# Binder design against a Synechococcales nucleoside deaminase

The target was a nucleoside deaminase from Synechococcales.

Target sequence: MVARLGPLLALLAFGAPLPATLQDPSPLASASAETATEHTHHHQQSVLLARAVTPLADDPSCTPADRVFIERSYQLARQSVQEGGFPFGAVLVVDGAIVAEYRNSTASSQDPTRHAELGLISTFAPKLGREAFRRGTLYASSEPCIMCVGAILNAGLLRVVYGTTQTQFQRVIGDHPQPSPLTIREIIGRTNPAITVKGPLLEKEGLAIHESFWPWALRTWGRDRS

Starting minibinder: MSKDHQLLLEIALAALSGDESAVDISSEEFAELVERIKKRNKLMRRIFRQQGFDVEDDNLLFSAGGVDVYEDDEGVVVERRKQ

Computed backbone of the complex, before any changes:
Amino acid sequence: MVARLGPLLALLAFGAPLPATLQDPSPLASASAETATEHTHHHQQSVLLARAVTPLADDPSCTPADRVFIERSYQLARQSVQEGGFPFGAVLVVDGAIVAEYRNSTASSQDPTRHAELGLISTFAPKLGREAFRRGTLYASSEPCIMCVGAILNAGLLRVVYGTTQTQFQRVIGDHPQPSPLTIREIIGRTNPAITVKGPLLEKEGLAIHESFWPWALRTWGRDRS
Amino acid sequence: MSKDHQLLLEIALAALSGDESAVDISSEEFAELVERIKKRNKLMRRIFRQQGFDVEDDNLLFSAGGVDVYEDDEGVVVERRKQ
Repeated sequence: MVARLGPLLALLAFGAPLPATLQDPSPLASASAETATEHTHHHQQSVLLARAVTPLADDPSCTPADRVFIERSYQLARQSVQEGGFPFGAVLVVDGAIVAEYRNSTASSQDPTRHAELGLISTFAPKLGREAFRRGTLYASSEPCIMCVGAILNAGLLRVVYGTTQTQFQRVIGDHPQPSPLTIREIIGRTNPAITVKGPLLEKEGLAIHESFWPWALRTWGRDRS
Repeated sequence: MSKDHQLLLEIALAALSGDESAVDISSEEFAELVERIKKRNKLMRRIFRQQGFDVEDDNLLFSAGGVDVYEDDEGVVVERRKQ
């Protein structure tokens, strides 16, 4: 079924093909339903892909307080998407209180370095000082990338908690590349192993956010993979 | 999905169902919506390139909900993919 929505809003539908770039449908509603039912949505296509993206179990070292702050980072990730950005959020917690929050602003700033973690650190370091970062815990909705781990190191942060793993996020975006395959634990192990890293945490919710965004974003703005 | 893309999806689904009473948008408002989406898509494709994603520039406005929306020489086209 095809409809035309011209300047005069003509509503007649005829079978016209897509232009030269044919898109494979990956509706956000299907991704959300598949996430809500976890592994139960399977077919020949699901078997061919091998993994509906299954959340990993929560890191057992995480506390009830850690869950509260990861939930807030997920709320920020959703807000970023509503504002036209990418689904990433971060908070800094000192003495049990959130002292800084940041949503990914790479799109609004047109600066590819404005991830939630780096953006939080660069924005609030002048306001809070190094001691707040040394005493604080950074909560990130997704596992920090290599750039953001560099910012974590330079800020003197000693505690990081993340929601969604880089590995499970990669499964959401398929073959699309990430800047580095290195995990935060690999990088920290070679740089400052005194930093405590916890995660994943509430990964089912984090993957739901990513699956509601990336399939349609990649089809709309990325290369057609059909 | 952004608010503009969500609105275009709602309009597209209404058009495919033939429910004109569910579509309350003027031609001017619709043209403005399409232009905002085109500007955002151009920006987001640039950002995708900067972050290392493969990008193809095309006339696609969005693809979601089993619906593809694009422009051709005659205007905006809405197409339901068979799944």

Every structure and binding outcome described here was predicted by computation, not measured.

## 1. F30Y/L43A/D58L

In the starting binder, the first reference, F30 rested on target L5, L43 lay against target Q110, and D58 had no lasting contact. The variant was flagged as probably neutral for predicted affinity and was not kept. Y30 still met L5, A43 hydrogen-bonded to Q110 through its backbone, and L58 stayed clear of the target. Tyrosine preserves the aromatic ring, which may explain its tolerance.

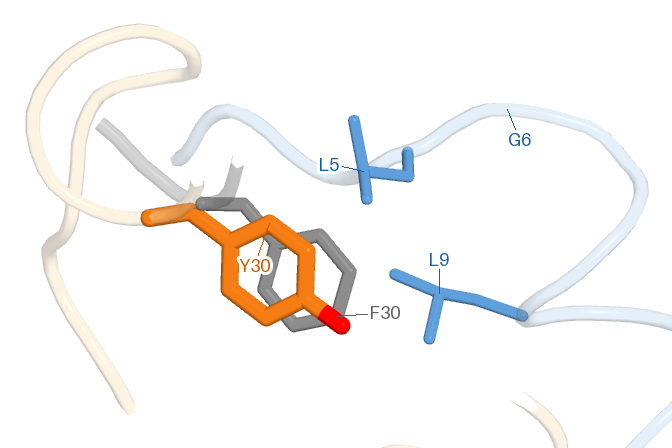
F30Y near target L5, G6 and L9, with the old side chain gray, the new one orange and target residues blue. The close-ups each come from a single predicted structure, whose polar contacts are dashed; only those that persist from model to model count as bonds in the text.

## 2. M1T/F48W/F53T

Binder M1 touched target W216. F48 sat among target F86, W214, A217, L218, W221 and G222, with F53 nearby on H176, W214 and L218. These replacements made for a far weaker predicted binder. T1 retained W216, and W48 traded A217 for a hydrogen bond to H176, but T53 only grazed the target. Enlarging one ring while removing the other probably disrupted packing in this largely hydrophobic patch.

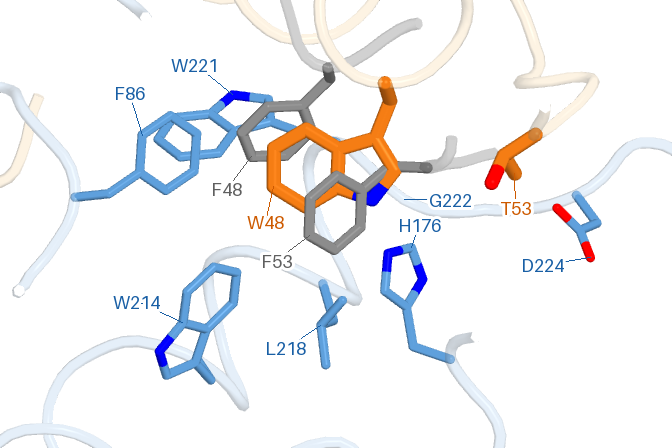
F48W and F53T with target F86, H176, W214, L218, W221, G222 and D224.

## 3. S63N/E74R/V77T

Binder S63 contacted target R219 and T220, E74 formed a salt bridge with target R4, and V77 leaned on the same arginine. With these replacements, predicted affinity fell sharply. N63 preserved the serine's contacts, but R74 and T77 left R4, and binder D72 lost its salt bridge too. Putting a positive charge near R4 plausibly undermined this region.

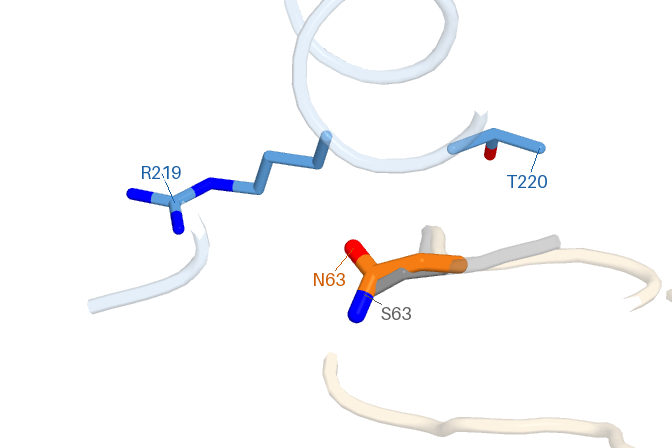
S63N beside target R219 and T220, with the old binder overlaid on the new pose.

## 4. S27T/V77A/R81Q

Binder S27 hydrogen-bonded to the backbone of target P7, V77 touched target R4, and R81 lay near the like-charged target R219. This combination tended to leave predicted binding alone, so the reference stood. T27 touched P7 without the hydrogen bond, A77 still reached R4, and Q81 barely met R219. Any relief from charge repulsion may have been offset by lost contacts, including binder R80's backbone bond to target M1.

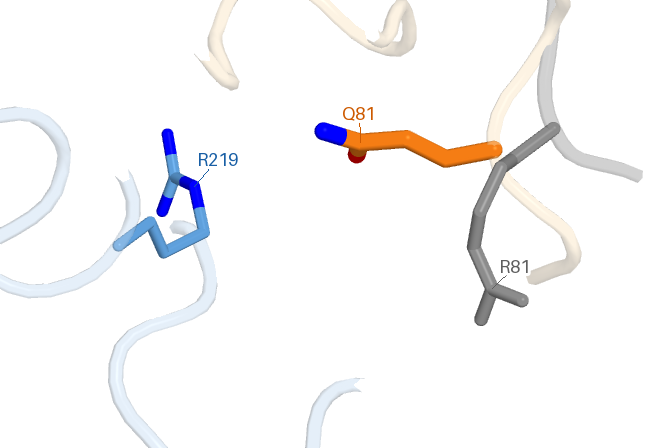
R81Q near target R219, with the old binder overlaid on the new pose.

## 5. Q50R/D54N/D72S

Binder Q50 brushed target P112, D54 shared a backbone hydrogen bond with target R223, and D72 paired with target R4. Relative to the reference, the variant was predicted to bind worse. R50 only skimmed Q110 and N54 kept the backbone bond, but both salt bridges to R4 disappeared, as did binder V76's backbone bond to target L5. As in variant 3, the acids facing R4 seemed to matter.

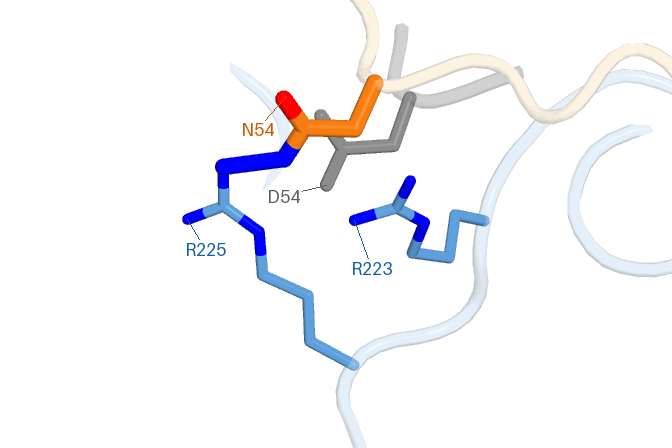
D54N with target R223 and R225.

## 6. K3D/I47M/E56A

Binder K3 scarcely reached target Q82, I47 in the second helix lay on target F86, A107 and Q110, and E56 touched target R223. The variant was flagged for a predicted affinity gain and became the reference. D3 made a backbone hydrogen bond with Q82, M47 extended the packing to T106, and A56 bonded to the backbones of W221 and G222. Binder M1 also gained a backbone bond to target S212. Flexible methionine may have fitted its site better while small alanine let the loop approach, although no replacement was tested alone.

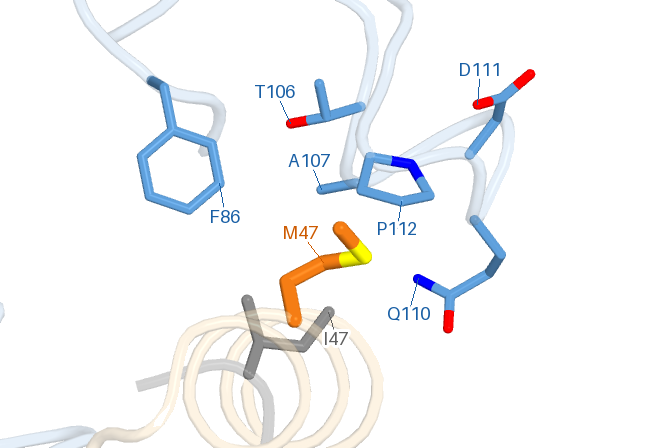
I47M among target F86, T106, A107, Q110, D111 and P112.

## 7. E10L/E20V/M44F

Binder E10 and E20 had no stable contacts, while M44 nestled against target G85, F86 and W221. The replacements made for a much poorer predicted binder. L10 remained free, V20 grazed target L11, and F44 additionally reached G84 and A107. However, binder M1, D3 and R40 lost hydrogen bonds to target S212, Q82 and E83, respectively. The rigid ring may have displaced nearby contacts despite touching more residues itself.

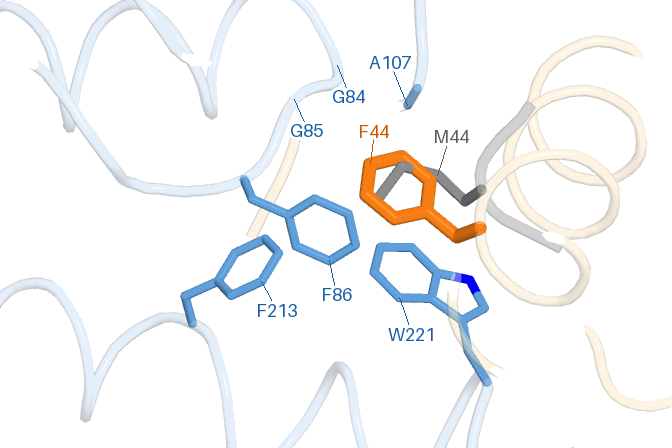
M44F among target G84, G85, F86, A107, F213 and W221.

## 8. A15S/S63Y/G75Y

In the reference, A15 and G75 did not engage the target, while S63 hydrogen-bonded through its backbone to target R219 and T220. Once these replacements were in, predicted affinity dropped steeply. S15 and Y75 made no lasting contacts, and Y63 kept the bond to T220 but lost that to R219. Both larger residues tried at 63 came with large losses, hinting at limited room, though replacing G75 could instead have strained the binder's fold.

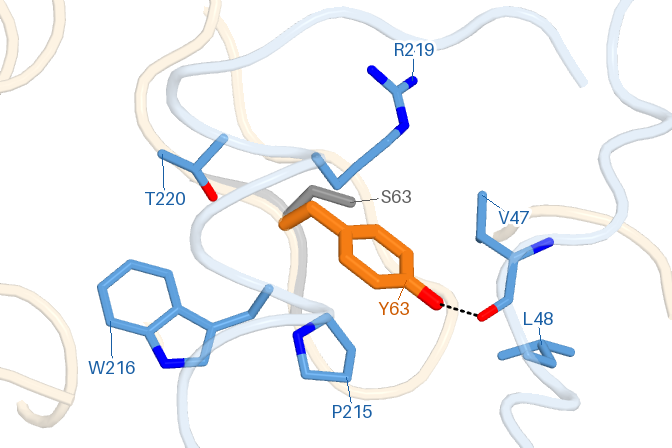
S63Y with target V47, L48, P215, W216, R219 and T220, the old binder overlaid on the new pose.

## 9. E10S/R40K/M47F

Binder E10 was away from the target, R40 touched target G84 and hydrogen-bonded to the E83 backbone, and M47 covered target F86, T106, A107 and Q110. This set tended to weaken predicted binding. S10 remained uninvolved, K40 kept only G84, and F47 exchanged Q110 for P112. Binder D3 lost its bond to target Q82, and F48 slipped off target A217, suggesting that a ring at 47 disturbed the helix's seating.

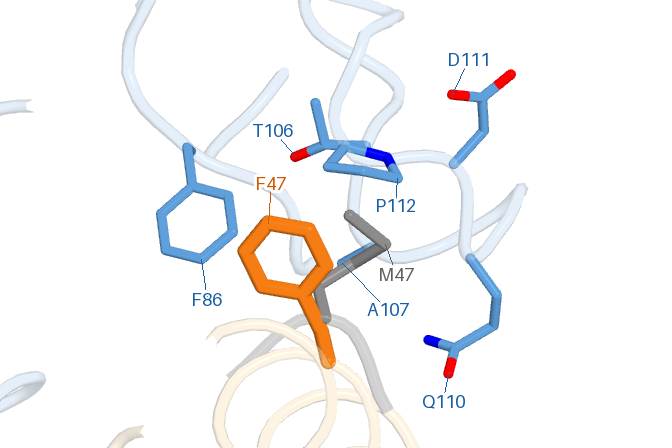
M47F among target F86, T106, A107, Q110, D111 and P112.

## 10. S2H/R46Y/M47N

Binder S2 skimmed target V81 through G84 and W216, R46 hydrogen-bonded to target Q110, and M47 lay on the patch around target F86 and A107. Compared with the reference, weaker binding was predicted. H2 settled on Q82 through G84, but binder M1 and D3 lost their backbone bonds to the target. Y46 touched Q110 without a hydrogen bond, and N47 lost T106 and Q110. Short, polar asparagine was probably a poor substitute for methionine here.

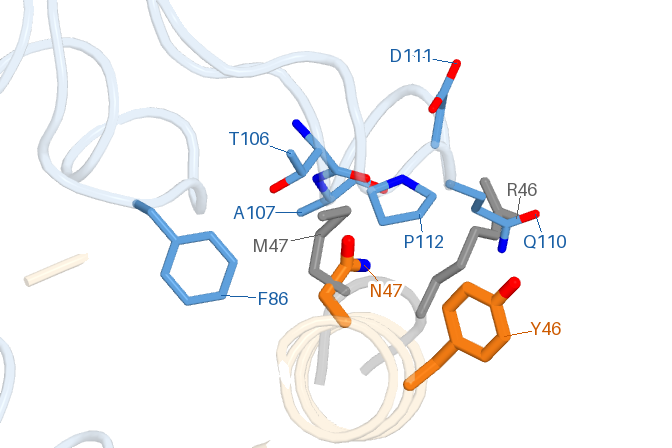
M47N and R46Y with target F86, T106, A107, Q110, D111 and P112.

## 11. E10I/N41G/V76A

Binder N41 packed and hydrogen-bonded against target W221, whereas E10 and V76 lacked steady partners in the reference. The variant was flagged as unlikely to change predicted affinity and was set aside. I10 stayed free and G41 nearly lost W221, but A76 made a backbone bond with target L5, and binder D54 gained a salt bridge to target R223. Gains and losses may have balanced.

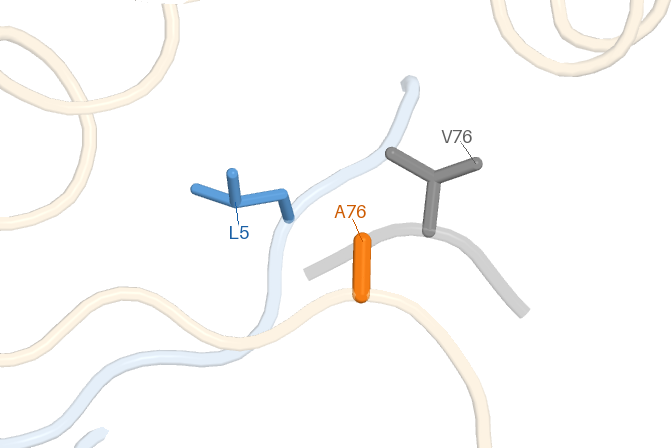
V76A beside target L5.

## 12. I25R/A56P/V77A

Binder A56 bonded to the backbones of target W221 and G222, while I25 and V77 held no steady contacts. The replacements made for an essentially unchanged predicted binder, and the reference stayed. R25 found no partner, A77 touched target R4, and P56 lay along T220 through R223. Proline lacks a backbone NH to donate, but its ring's packing may have compensated for the lost hydrogen bonds.

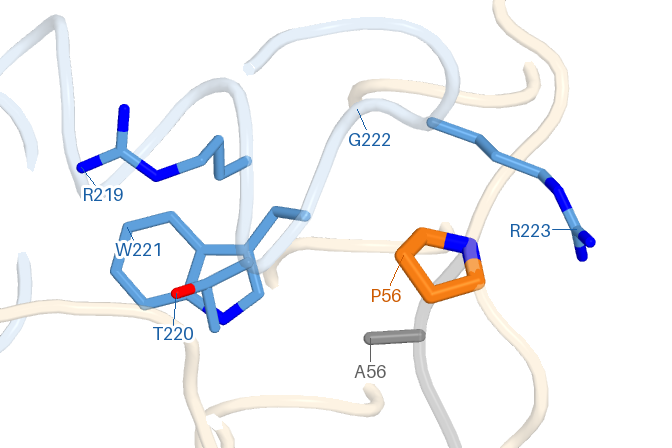
A56P along target R219, T220, W221, G222 and R223.

## 13. F48V/A56T/V76F

Binder F48 occupied the hydrophobic patch around target F86, L218 and W221, A56 bonded to target W221 and G222, and V76 had no consistent partner. With this set, predicted affinity fell a long way. T56 hydrogen-bonded to T220 and W221, and F76 engaged target L5, but V48 barely reached W221 and G222. Valine probably left the patch underfilled. Together with variant 2, this suggested a site sized for phenylalanine.

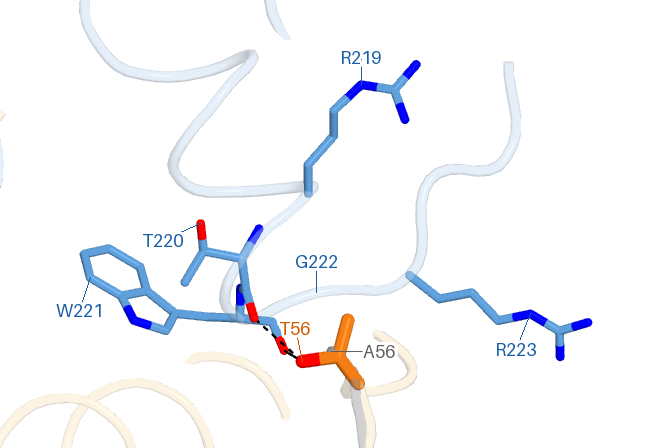
A56T along target R219 through R223, with the old binder overlaid on the new pose.

## 14. S2V/L16F/I25R

Binder S2 lightly touched target V81 through G84 and W216, while L16 and I25 had no persistent contacts. This combination tended to worsen predicted binding. F16 reached target M1 and L18, R25 stayed free, and V2 grazed only V81 and W216. Binder M1, D3 and R40 lost hydrogen bonds to the target. As in variant 10, replacing serine may have unsettled the binder's N-terminus.

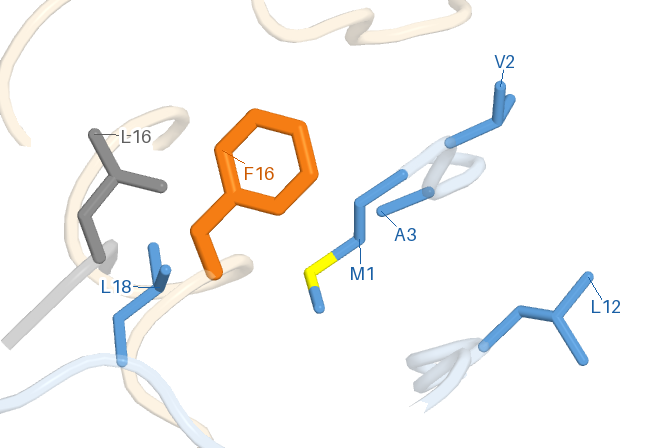
L16F near target M1, V2, A3, L12 and L18.

## 15. S2R/S26D/D54S

Binder S2 lay loosely by target V81 through G84 and W216, S26 had no partner, and D54 bonded to the backbone of target R223. Relative to the reference, the variant was expected to bind less well. S54 preserved that bond, while R2 and D26 made no steady contacts. Binder M1 lost target S212 and W216, and D3 lost its bond to Q82. Every replacement of S2 accompanied such N-terminal losses, suggesting that small serine suited this spot, although removing the acid near R223 may also have contributed.

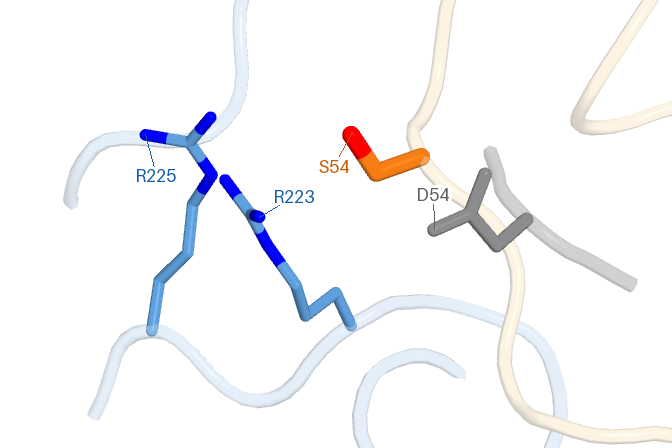
D54S with target R223 and R225.

## 16. R40I/R46E/Q50W

Binder R40 hydrogen-bonded to the target E83 backbone and touched G84, R46 hydrogen-bonded to target Q110, and Q50 barely met target P112. The variant was flagged for higher predicted affinity and became the reference. I40 and E46 kept contact with G84 and Q110, respectively, without the hydrogen bonds, and W50 packed against P112. Binder L43 and M44 gained target A107, and F53 gained P177. Aromatic rings pack well on proline, so broader nonpolar contact plausibly outweighed the lost bonds, though the credit belonged to the set.

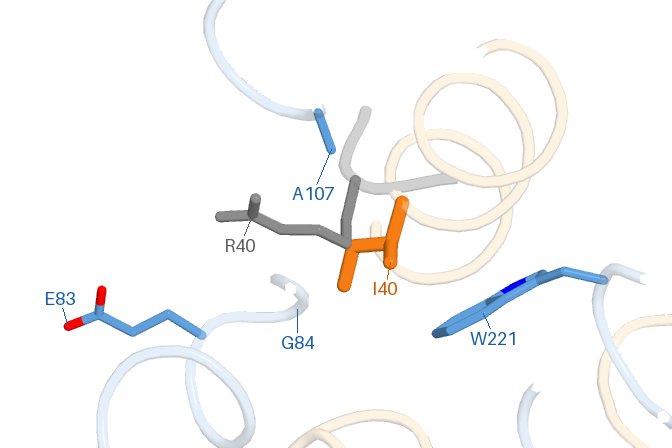
R40I with target E83, G84, A107 and W221.

## 17. A15Y/M44E/R45M

Binder A15 grazed target L5, M44 sat among target G85, F86, A107 and W221, and R45 lay on W221 while hydrogen-bonding to the T220 backbone. The replacements made for a far worse predicted binder. Y15 reached L5, E44 hydrogen-bonded to G85 but lost A107, and M45 lost the bond to T220. A carboxylate between aromatic rings probably paid heavily for shedding water. With variant 7, this pointed to a flexible, nonpolar side chain at 44.

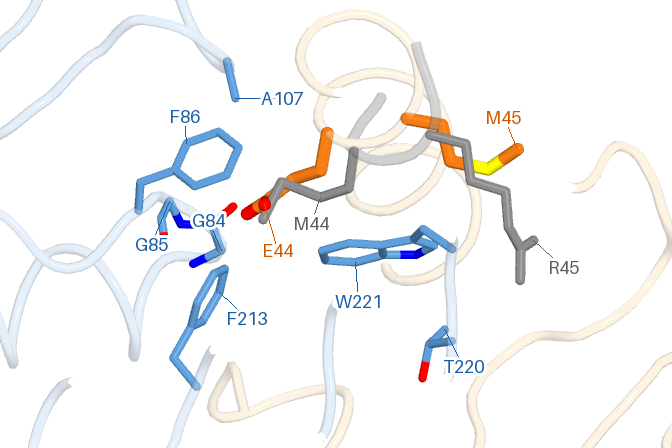
M44E and R45M with target G84, G85, F86, A107, F213, T220 and W221.

## The final design

Variant 16 was the best overall, carrying K3D/I47M/E56A and R40I/R46E/Q50W. It was predicted to bind far better than the starting design, with a confidently modelled interface.

Final sequence: MSDDHQLLLEIALAALSGDESAVDISSEEFAELVERIKKINKLMREMFRWQGFDVADDNLLFSAGGVDVYEDDEGVVVERRKQ

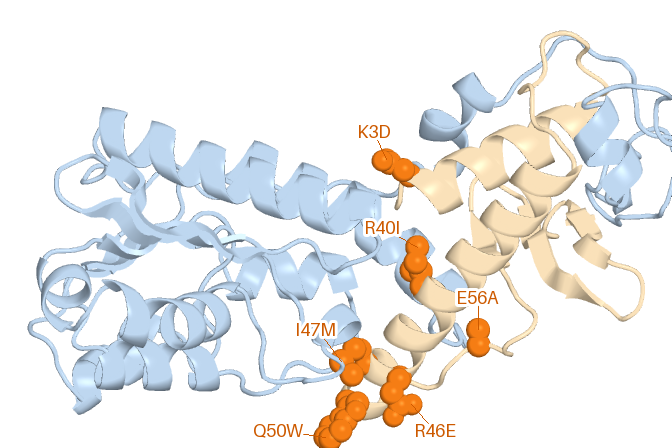
The final complex, with the target pale blue, the binder pale orange and side chains that differ from the start as orange spheres.

## What this target wants from a binder

The predictions favored a helix presenting well-fitted nonpolar side chains to the surface around target F86, A107, L218 and W221. That meant methionine at binder positions 44 and 47 and phenylalanine at 48, backed by phenylalanine at 53 near target H176 and P177. Tryptophan at 50, against target P112, was favored in combination with I40 and E46.

Around this core, they favored acids at binder 72 and 74 facing target R4, and backbone pairing of binder 76, 78 and 80 with the target's N-terminal strand region. They also favored serine at 2 and 63, aspartate at 3 and 54, arginine at 45 beside target T220, and a compact residue at 56.

Predicted binding suffered in variants that resized F48, shrank F53, put rings or polar groups at 44 or 47, enlarged S2 or S63, or removed an acid facing R4. Because replacements always came in groups, each of these preferences remained an inference.